Target, a DUF7716 domain-containing protein from Gammaproteobacteria: MKKMQGFTNLFSTVNSHTDNDWVYTKMDKWEEEPGNAIFYLISEEEIDDLEEDDKTVENSAGELIPKSLEKENVETWLDVQTLQAIFEVIQKKVTAPDNDILIRAINHYREYDDFMEG

Starting design, a 93-residue minibinder: SIPPGISEEEFERRKEKLIEDLIELARKYPEKMKSGEELSKREKLTIRIAIKKRVHKLAKFIGNPNALKIQMAVGRSILSDKIDKAFILALLR

The site on the target combined acidic residues, including E44, E45, E75, D79, D113 and D114, with the aromatic W22, Y24, Y109 and F115. The binder faced it with helices 2 and 3. All structures, and every verdict on whether a change helped binding, were computed rather than measured. Each mutant was made from the baseline, the best design at that point.

## Mutant 1: positions 48 and 49

The changes were R to A at position 48 and I to K at position 49, in helix 2. R48 had formed a salt bridge with target D113 and a hydrogen bond to the E111 backbone, while I49 had rested on target T76. The mutant was dropped, with worse predicted binding.

A48 made no lasting contact. K49 paired with target E63 and E75, but binder K53 lost its hydrogen bonds to target Y24 and T76. The new salt bridges apparently did not cover the losses.

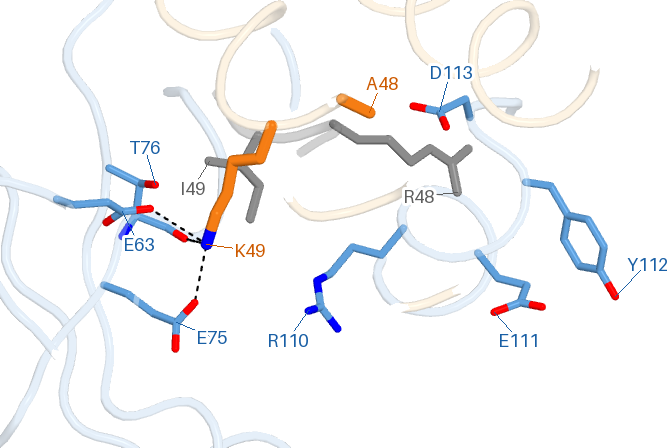
R to A at position 48 and I to K at position 49, with old side chains gray, new ones orange, and target residues, including E63, E75, T76 and D113, blue. Each close-up shows one of several predicted models, with close polar atoms joined by dashes; only those that persist from model to model count as bonds in the text.

## Mutant 2: positions 68 and 71

Helix 3 received L to K at position 68 and Q to E at position 71. L68 had leaned on target T82 and Y109, and Q71 had grazed those and D79. With these changes adopted, the binder was predicted to bind more loosely.

K68 formed a salt bridge with target D79, but E71 put a negative charge beside the same aspartate. Repulsion, or the loss of leucine's nonpolar packing, may have been responsible.

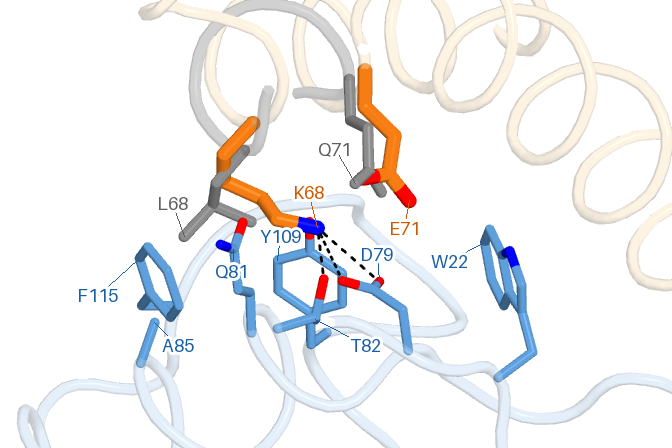
L to K at position 68 and Q to E at position 71, with target D79, Q81, T82 and Y109.

## Mutant 3: positions 53 and 65

This mutant combined K to M at position 53 with P to D at position 65. K53, in helix 2, had lain against target W22 and T76 and hydrogen-bonded to Y24 and T76. P65, in a loop, had brushed target Q81. Once both changes were made, the expected grip was far looser than the baseline's.

No reliable bound structure emerged. Methionine lacks the amino group behind lysine's hydrogen bonds, a plausible cause, though the proline change could also have mattered.

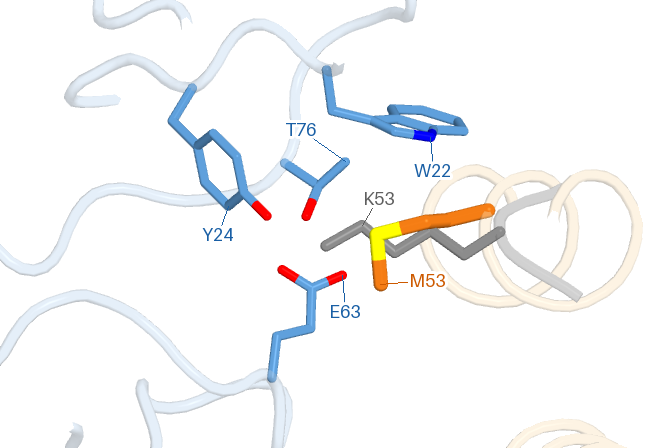
K to M at position 53, with target W22, Y24 and T76.

## Mutant 4: positions 48 and 72

The changes were R to H at position 48, which had held target E111 and D113, and M to H at position 72, which had sat against target Y109, D114 and F115 from helix 3. Modeling suggested that the binder lost affinity.

H72 hydrogen-bonded to target Y109 but left D114, and H48 had no stable partner. Histidine, shorter and mostly neutral, was probably a poor substitute for arginine.

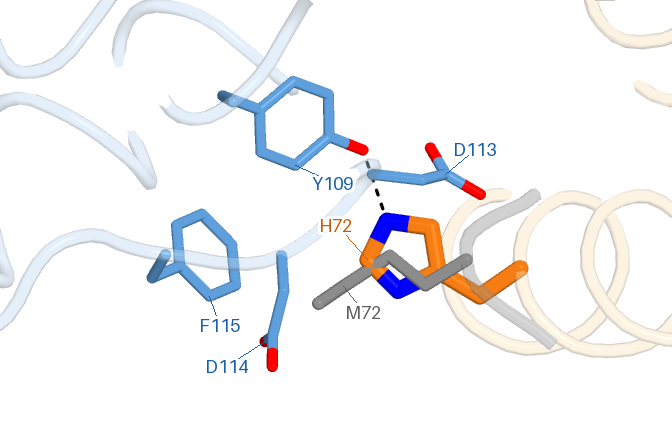
M to H at position 72, with target Y109, D114 and F115.

## Mutant 5: positions 45 and 67

Next came L to Q at position 45, in helix 2, and A to Y at position 67, in helix 3. The old residues had only skimmed target R110 and Q81, respectively. With both in place, the target was engaged better in the model, and this mutant became the baseline.

Q45 stayed marginal, whereas Y67 lay against target N20, D79 and Q81 and hydrogen-bonded to N20 and D79. Tyrosine's reach and hydroxyl likely supplied the gain, although the change was not tested alone.

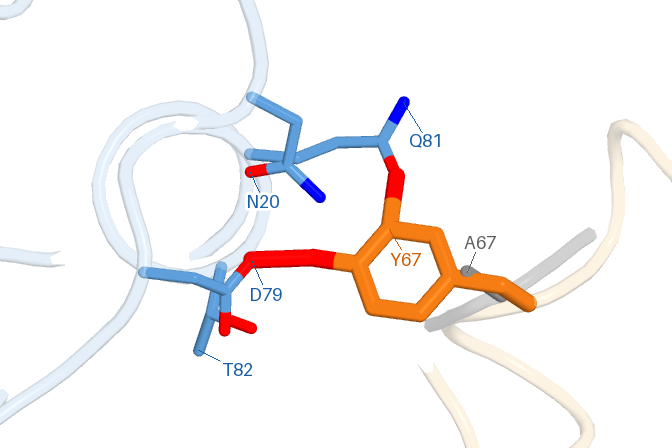
A to Y at position 67, with target N20, D79 and Q81.

## Mutant 6: positions 68 and 72

The changes were L to V at position 68, then touching target T82, and M to R at position 72, then touching target Y109 and F115. Predicted engagement intensified, and both were carried forward.

R72 kept the aromatic contacts and added a salt bridge with target D114. V68 settled against target Q81, and binder Q71 gained hydrogen bonds to target Y109 and D113. Arginine's long stem and charged tip seemed suited to this mixed patch, though valine may have shared the credit.

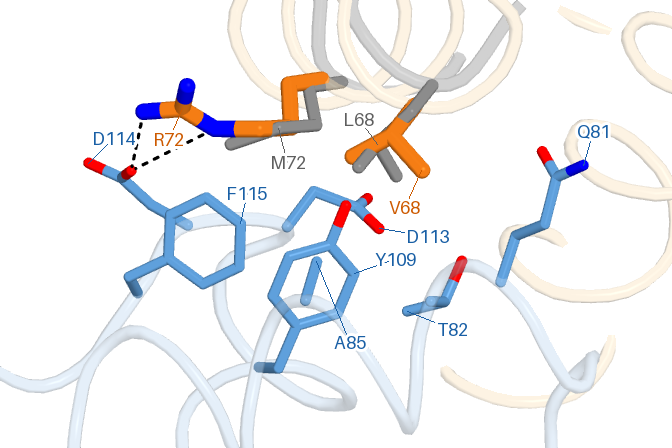
L to V at position 68 and M to R at position 72, with target Q81, Y109, D114 and F115.

## Mutant 7: positions 48 and 60

Helix 2 received R to H at position 48, the partner of target E111 and D113, and K to H at position 60, then only lightly touching target E44. Computed binding was far worse, and the mutant was dropped.

H48 made a hydrogen bond to target D113 in place of the salt bridge, H60 had no steady partner, and binder Y67 lost its bond to target D79. Removing positive charge opposite an acidic surface was the likely problem.

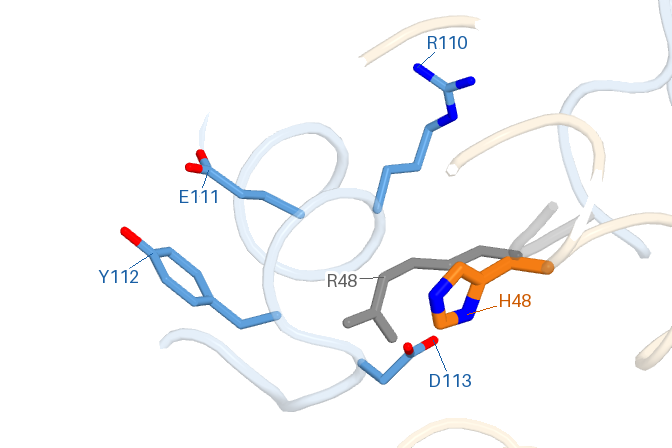
R to H at position 48, with target E111 and D113.

## Mutant 8: positions 38 and 62

The changes were E to K at position 38, in a loop, and I to M at position 62, in helix 2. Neither old residue had consistently touched the target. Once they were adopted, the modeled binder bound more loosely.

The new residues also stayed off the interface. Binder Y67 and Q71 lost hydrogen bonds to target D79 and D113 while other bonds formed, but the contacts did not reveal why.

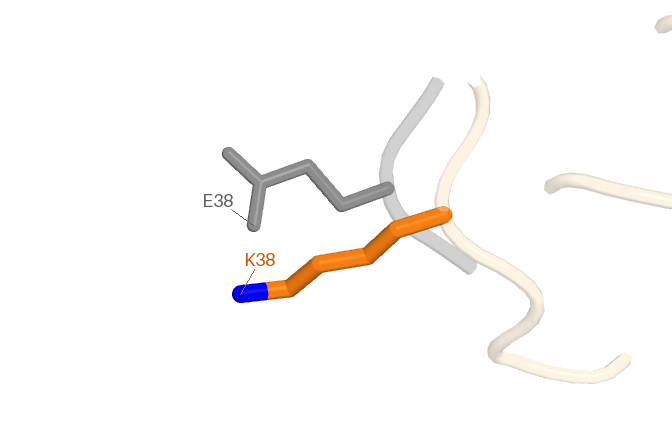
E to K at position 38, with no target residue near enough to draw.

## Mutant 9: positions 45 and 48

Q to L at position 45, at the edge of target R110, accompanied R to E at position 48, which had bound target E111 and D113. The binder was expected to grip far more loosely than the baseline.

The restored L45 remained peripheral, while E48 set a negative charge near target D113. Turning an attraction into a repulsion probably explained most of the loss.

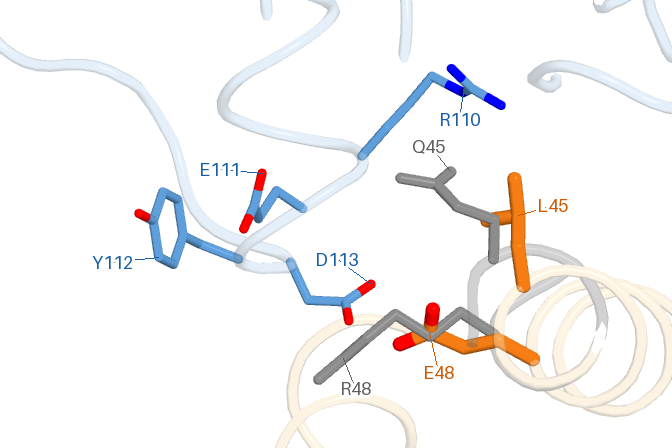
Q to L at position 45 and R to E at position 48, with target R110, E111 and D113.

## Mutant 10: positions 59 and 81

The changes were A to V at position 59, in helix 2, and D to G at position 81, in a loop. Neither position had a lasting target contact. Modeling suggested that the binder gained affinity, and this mutant became the baseline.

V59 and G81 made no lasting contact either. Binder R42 gained a hydrogen bond to target S60, and Y67 and R76 added packing, while binder R48 and Q71 lost hydrogen bonds. These mixed shifts did not explain the gain, which may have been indirect.

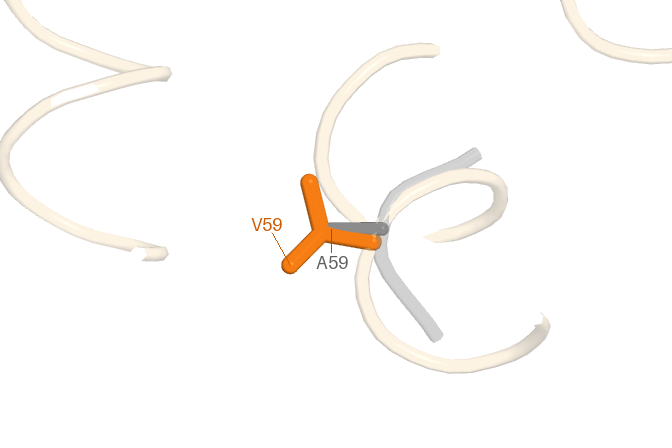
A to V at position 59, with no target residue near enough to draw.

## Mutant 11: positions 67 and 72

Helix 3 received Y to A at position 67, which had contacted target D79 and Q81, and R to K at position 72, which had contacted target D114 and F115. With these in place, predicted engagement was far worse than the baseline's.

A67 lost hold of the target, and K72 merely grazed target D113. Positive charge alone apparently did not secure the D114 salt bridge, although losing tyrosine confounded the comparison.

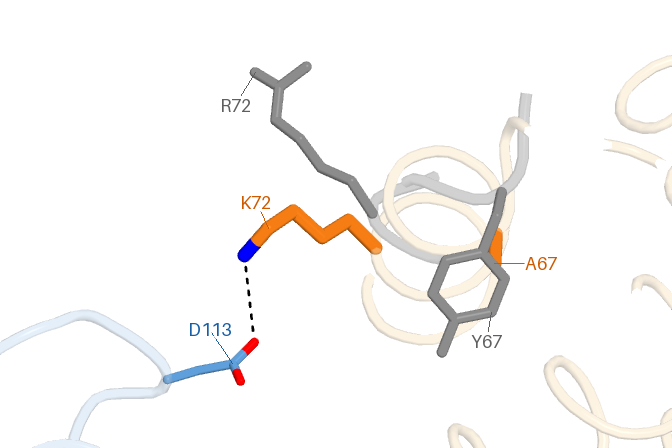
Y to A at position 67 and R to K at position 72, with target D113 and the old binder overlaid on the new pose.

## Mutant 12: positions 42 and 56

The changes, in helix 2, were R to Q at position 42 and H to Y at position 56. R42 had hydrogen-bonded to target S60. H56 had bonded to the target N20 backbone and rested on W22. Modeled engagement remained about steady, so the baseline stood.

Y56 preserved histidine's contacts and added packing against target N20 and E44, while Q42 only brushed target E75. Either both changes were tolerated or their effects offset each other.

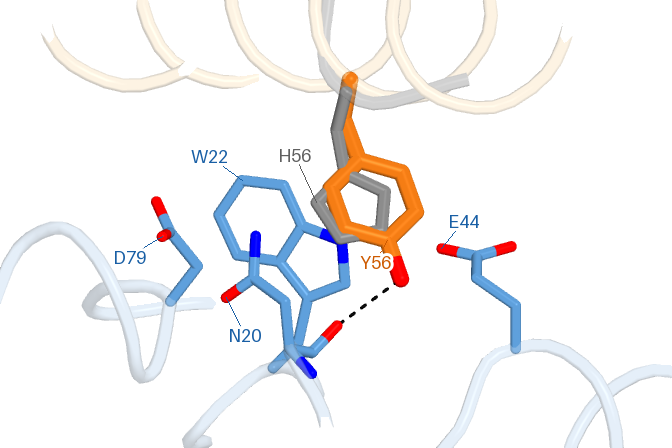
H to Y at position 56, with target N20, W22 and E44.

## Mutant 13: positions 57 and 68

This mutant paired K to I at position 57, which had leaned on target E44 from helix 2, with V to K at position 68, which had touched target Q81 and A85. It was dropped, with far worse predicted binding.

I57 still met target E44. K68 formed a salt bridge with target E88 but approached the positive K92. Binder K53 lost its bond to target Y24, and binder K60 its salt bridge with target E45. A long, charged residue again seemed ill suited to position 68, though it never appeared alone.

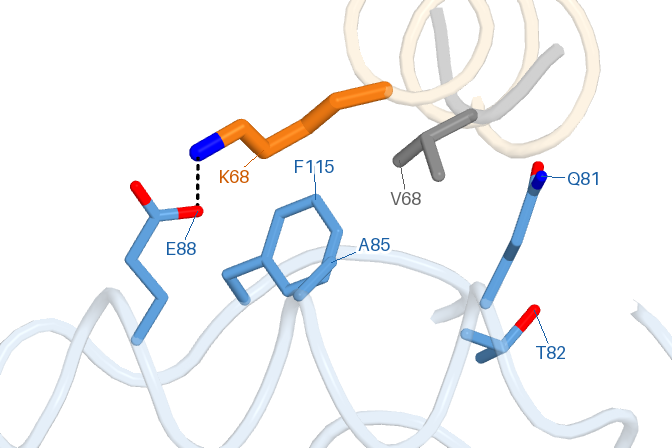
V to K at position 68, with target A85, E88 and F115.

## Mutant 14: positions 42 and 53

The changes were R to A at position 42, the partner of target S60, and K to E at position 53, which had engaged target W22, Y24 and T76. Once they were adopted, computed binding was far looser.

The binder could not be placed with confidence. Glutamate cannot donate hydrogen bonds as lysine does, and both changes made the binder more negative, probably a handicap at this acidic site.

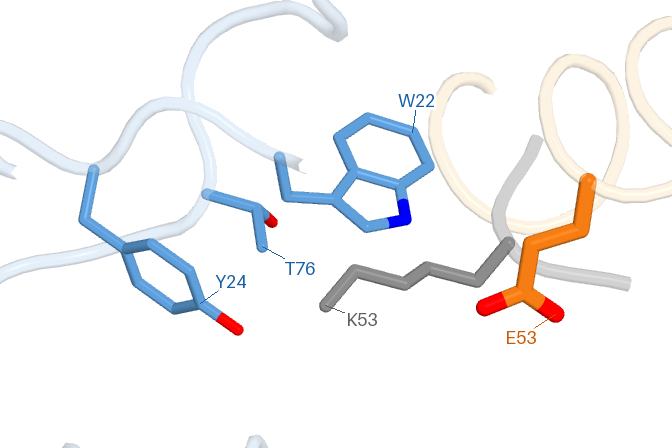
K to E at position 53, with target W22, Y24 and T76.

## Mutant 15: positions 56 and 72

H to N at position 56 came with R to T at position 72. H56 had contacted target N20 and W22, and R72 target D114 and F115. With both made, the expected grip was looser than the baseline's.

N56 and T72 hydrogen-bonded to target N20 and Y109, respectively. These smaller side chains gave up the aromatic packing and the D114 salt bridge, which likely outweighed those bonds.

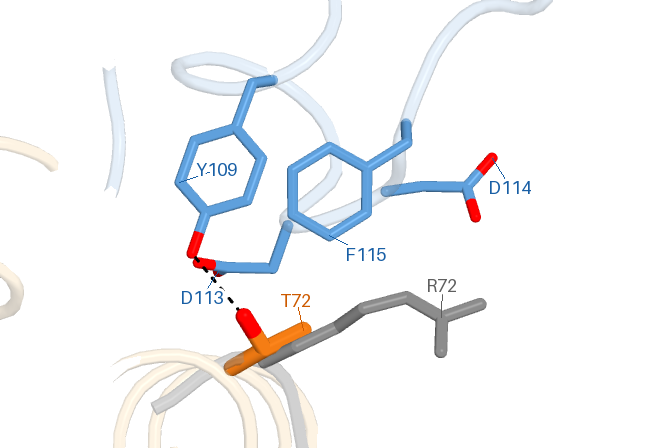
R to T at position 72, with target Y109, D114 and F115.

## Mutant 16: positions 52 and 67

The changes were K to L at position 52, a helix 2 salt-bridge partner of target D113, and Y to N at position 67, which had contacted target D79 and Q81. Modeling suggested that the binder roughly retained its affinity, and the baseline was kept.

N67 hydrogen-bonded to target D79 and Q81, so a smaller donor could apparently serve. L52 lost the salt bridge, perhaps tolerably because binder R48 still held target D113.

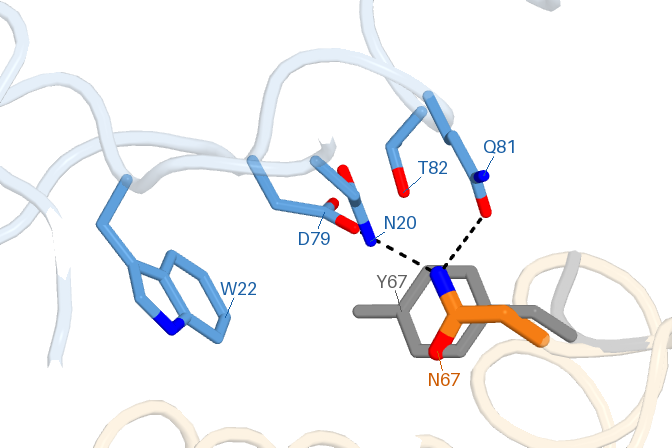
Y to N at position 67, with target D79 and Q81.

## Mutant 17: positions 53 and 67

K to Q at position 53, which had met target W22, Y24 and T76, accompanied Y to E at position 67, which had met target D79 and Q81. With these in place, the target was engaged far worse in the model.

Q53 kept its contacts except the bond to target Y24. E67 bonded to target N20 but brought negative charge beside D79. Both the missing bond and the repulsion plausibly contributed.

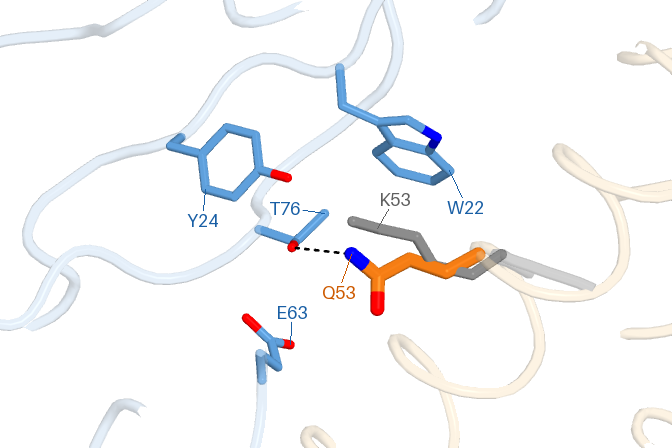
K to Q at position 53, with target W22, Y24 and T76.

## The final design and what the target favored

Mutant 10 was the best design overall: SIPPGISEEEFERRKEKLIEDLIELARKYPEKMKSGEELSKREKQTIRIAIKKRVHKLVKFIGNPNYVKIQRAVGRSILSGKIDKAFILALLR

It carried L to Q at position 45, A to V at position 59, A to Y at position 67, L to V at position 68, M to R at position 72 and D to G at position 81. Its interface was modeled with confidence, and its predicted binding was far better than the starting design's.

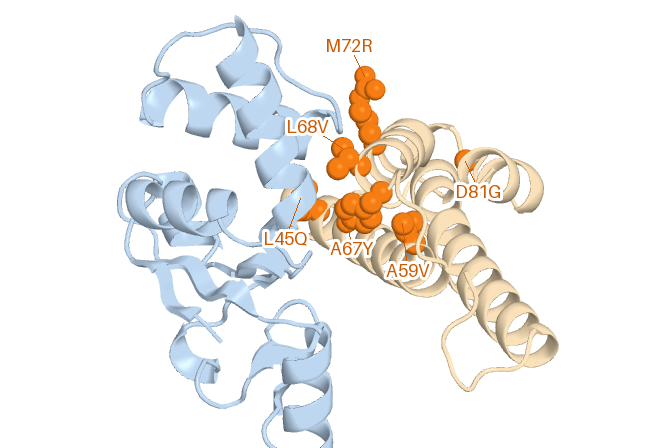
The final complex, with the target pale blue, the binder pale orange and side chains that differ from the start as orange spheres.

Because changes came in pairs, preferences at single positions remained inferences. The predictions favored arginine at binder positions 48 and 72, reaching target D113 and D114, and lysine at position 53, lying on target W22 and bonding to Y24 and T76. Every mutant that replaced one of these residues fared worse. Binder R76 also paired with target D114 but was never varied.

They also favored a neutral hydrogen-bond donor at position 67, tyrosine or possibly asparagine, facing target D79. A compact nonpolar residue suited position 68, and a ring, histidine or tyrosine, suited position 56 against target W22. Binder R42 and K52 appeared more replaceable, while changes away from the interface shifted predicted binding in both directions.

The predictions argued against acidic residues at binder positions 48, 53, 67 and 71, against lysine at position 68, and against shortening or neutralizing the basic side chains at positions 48, 53 and 72.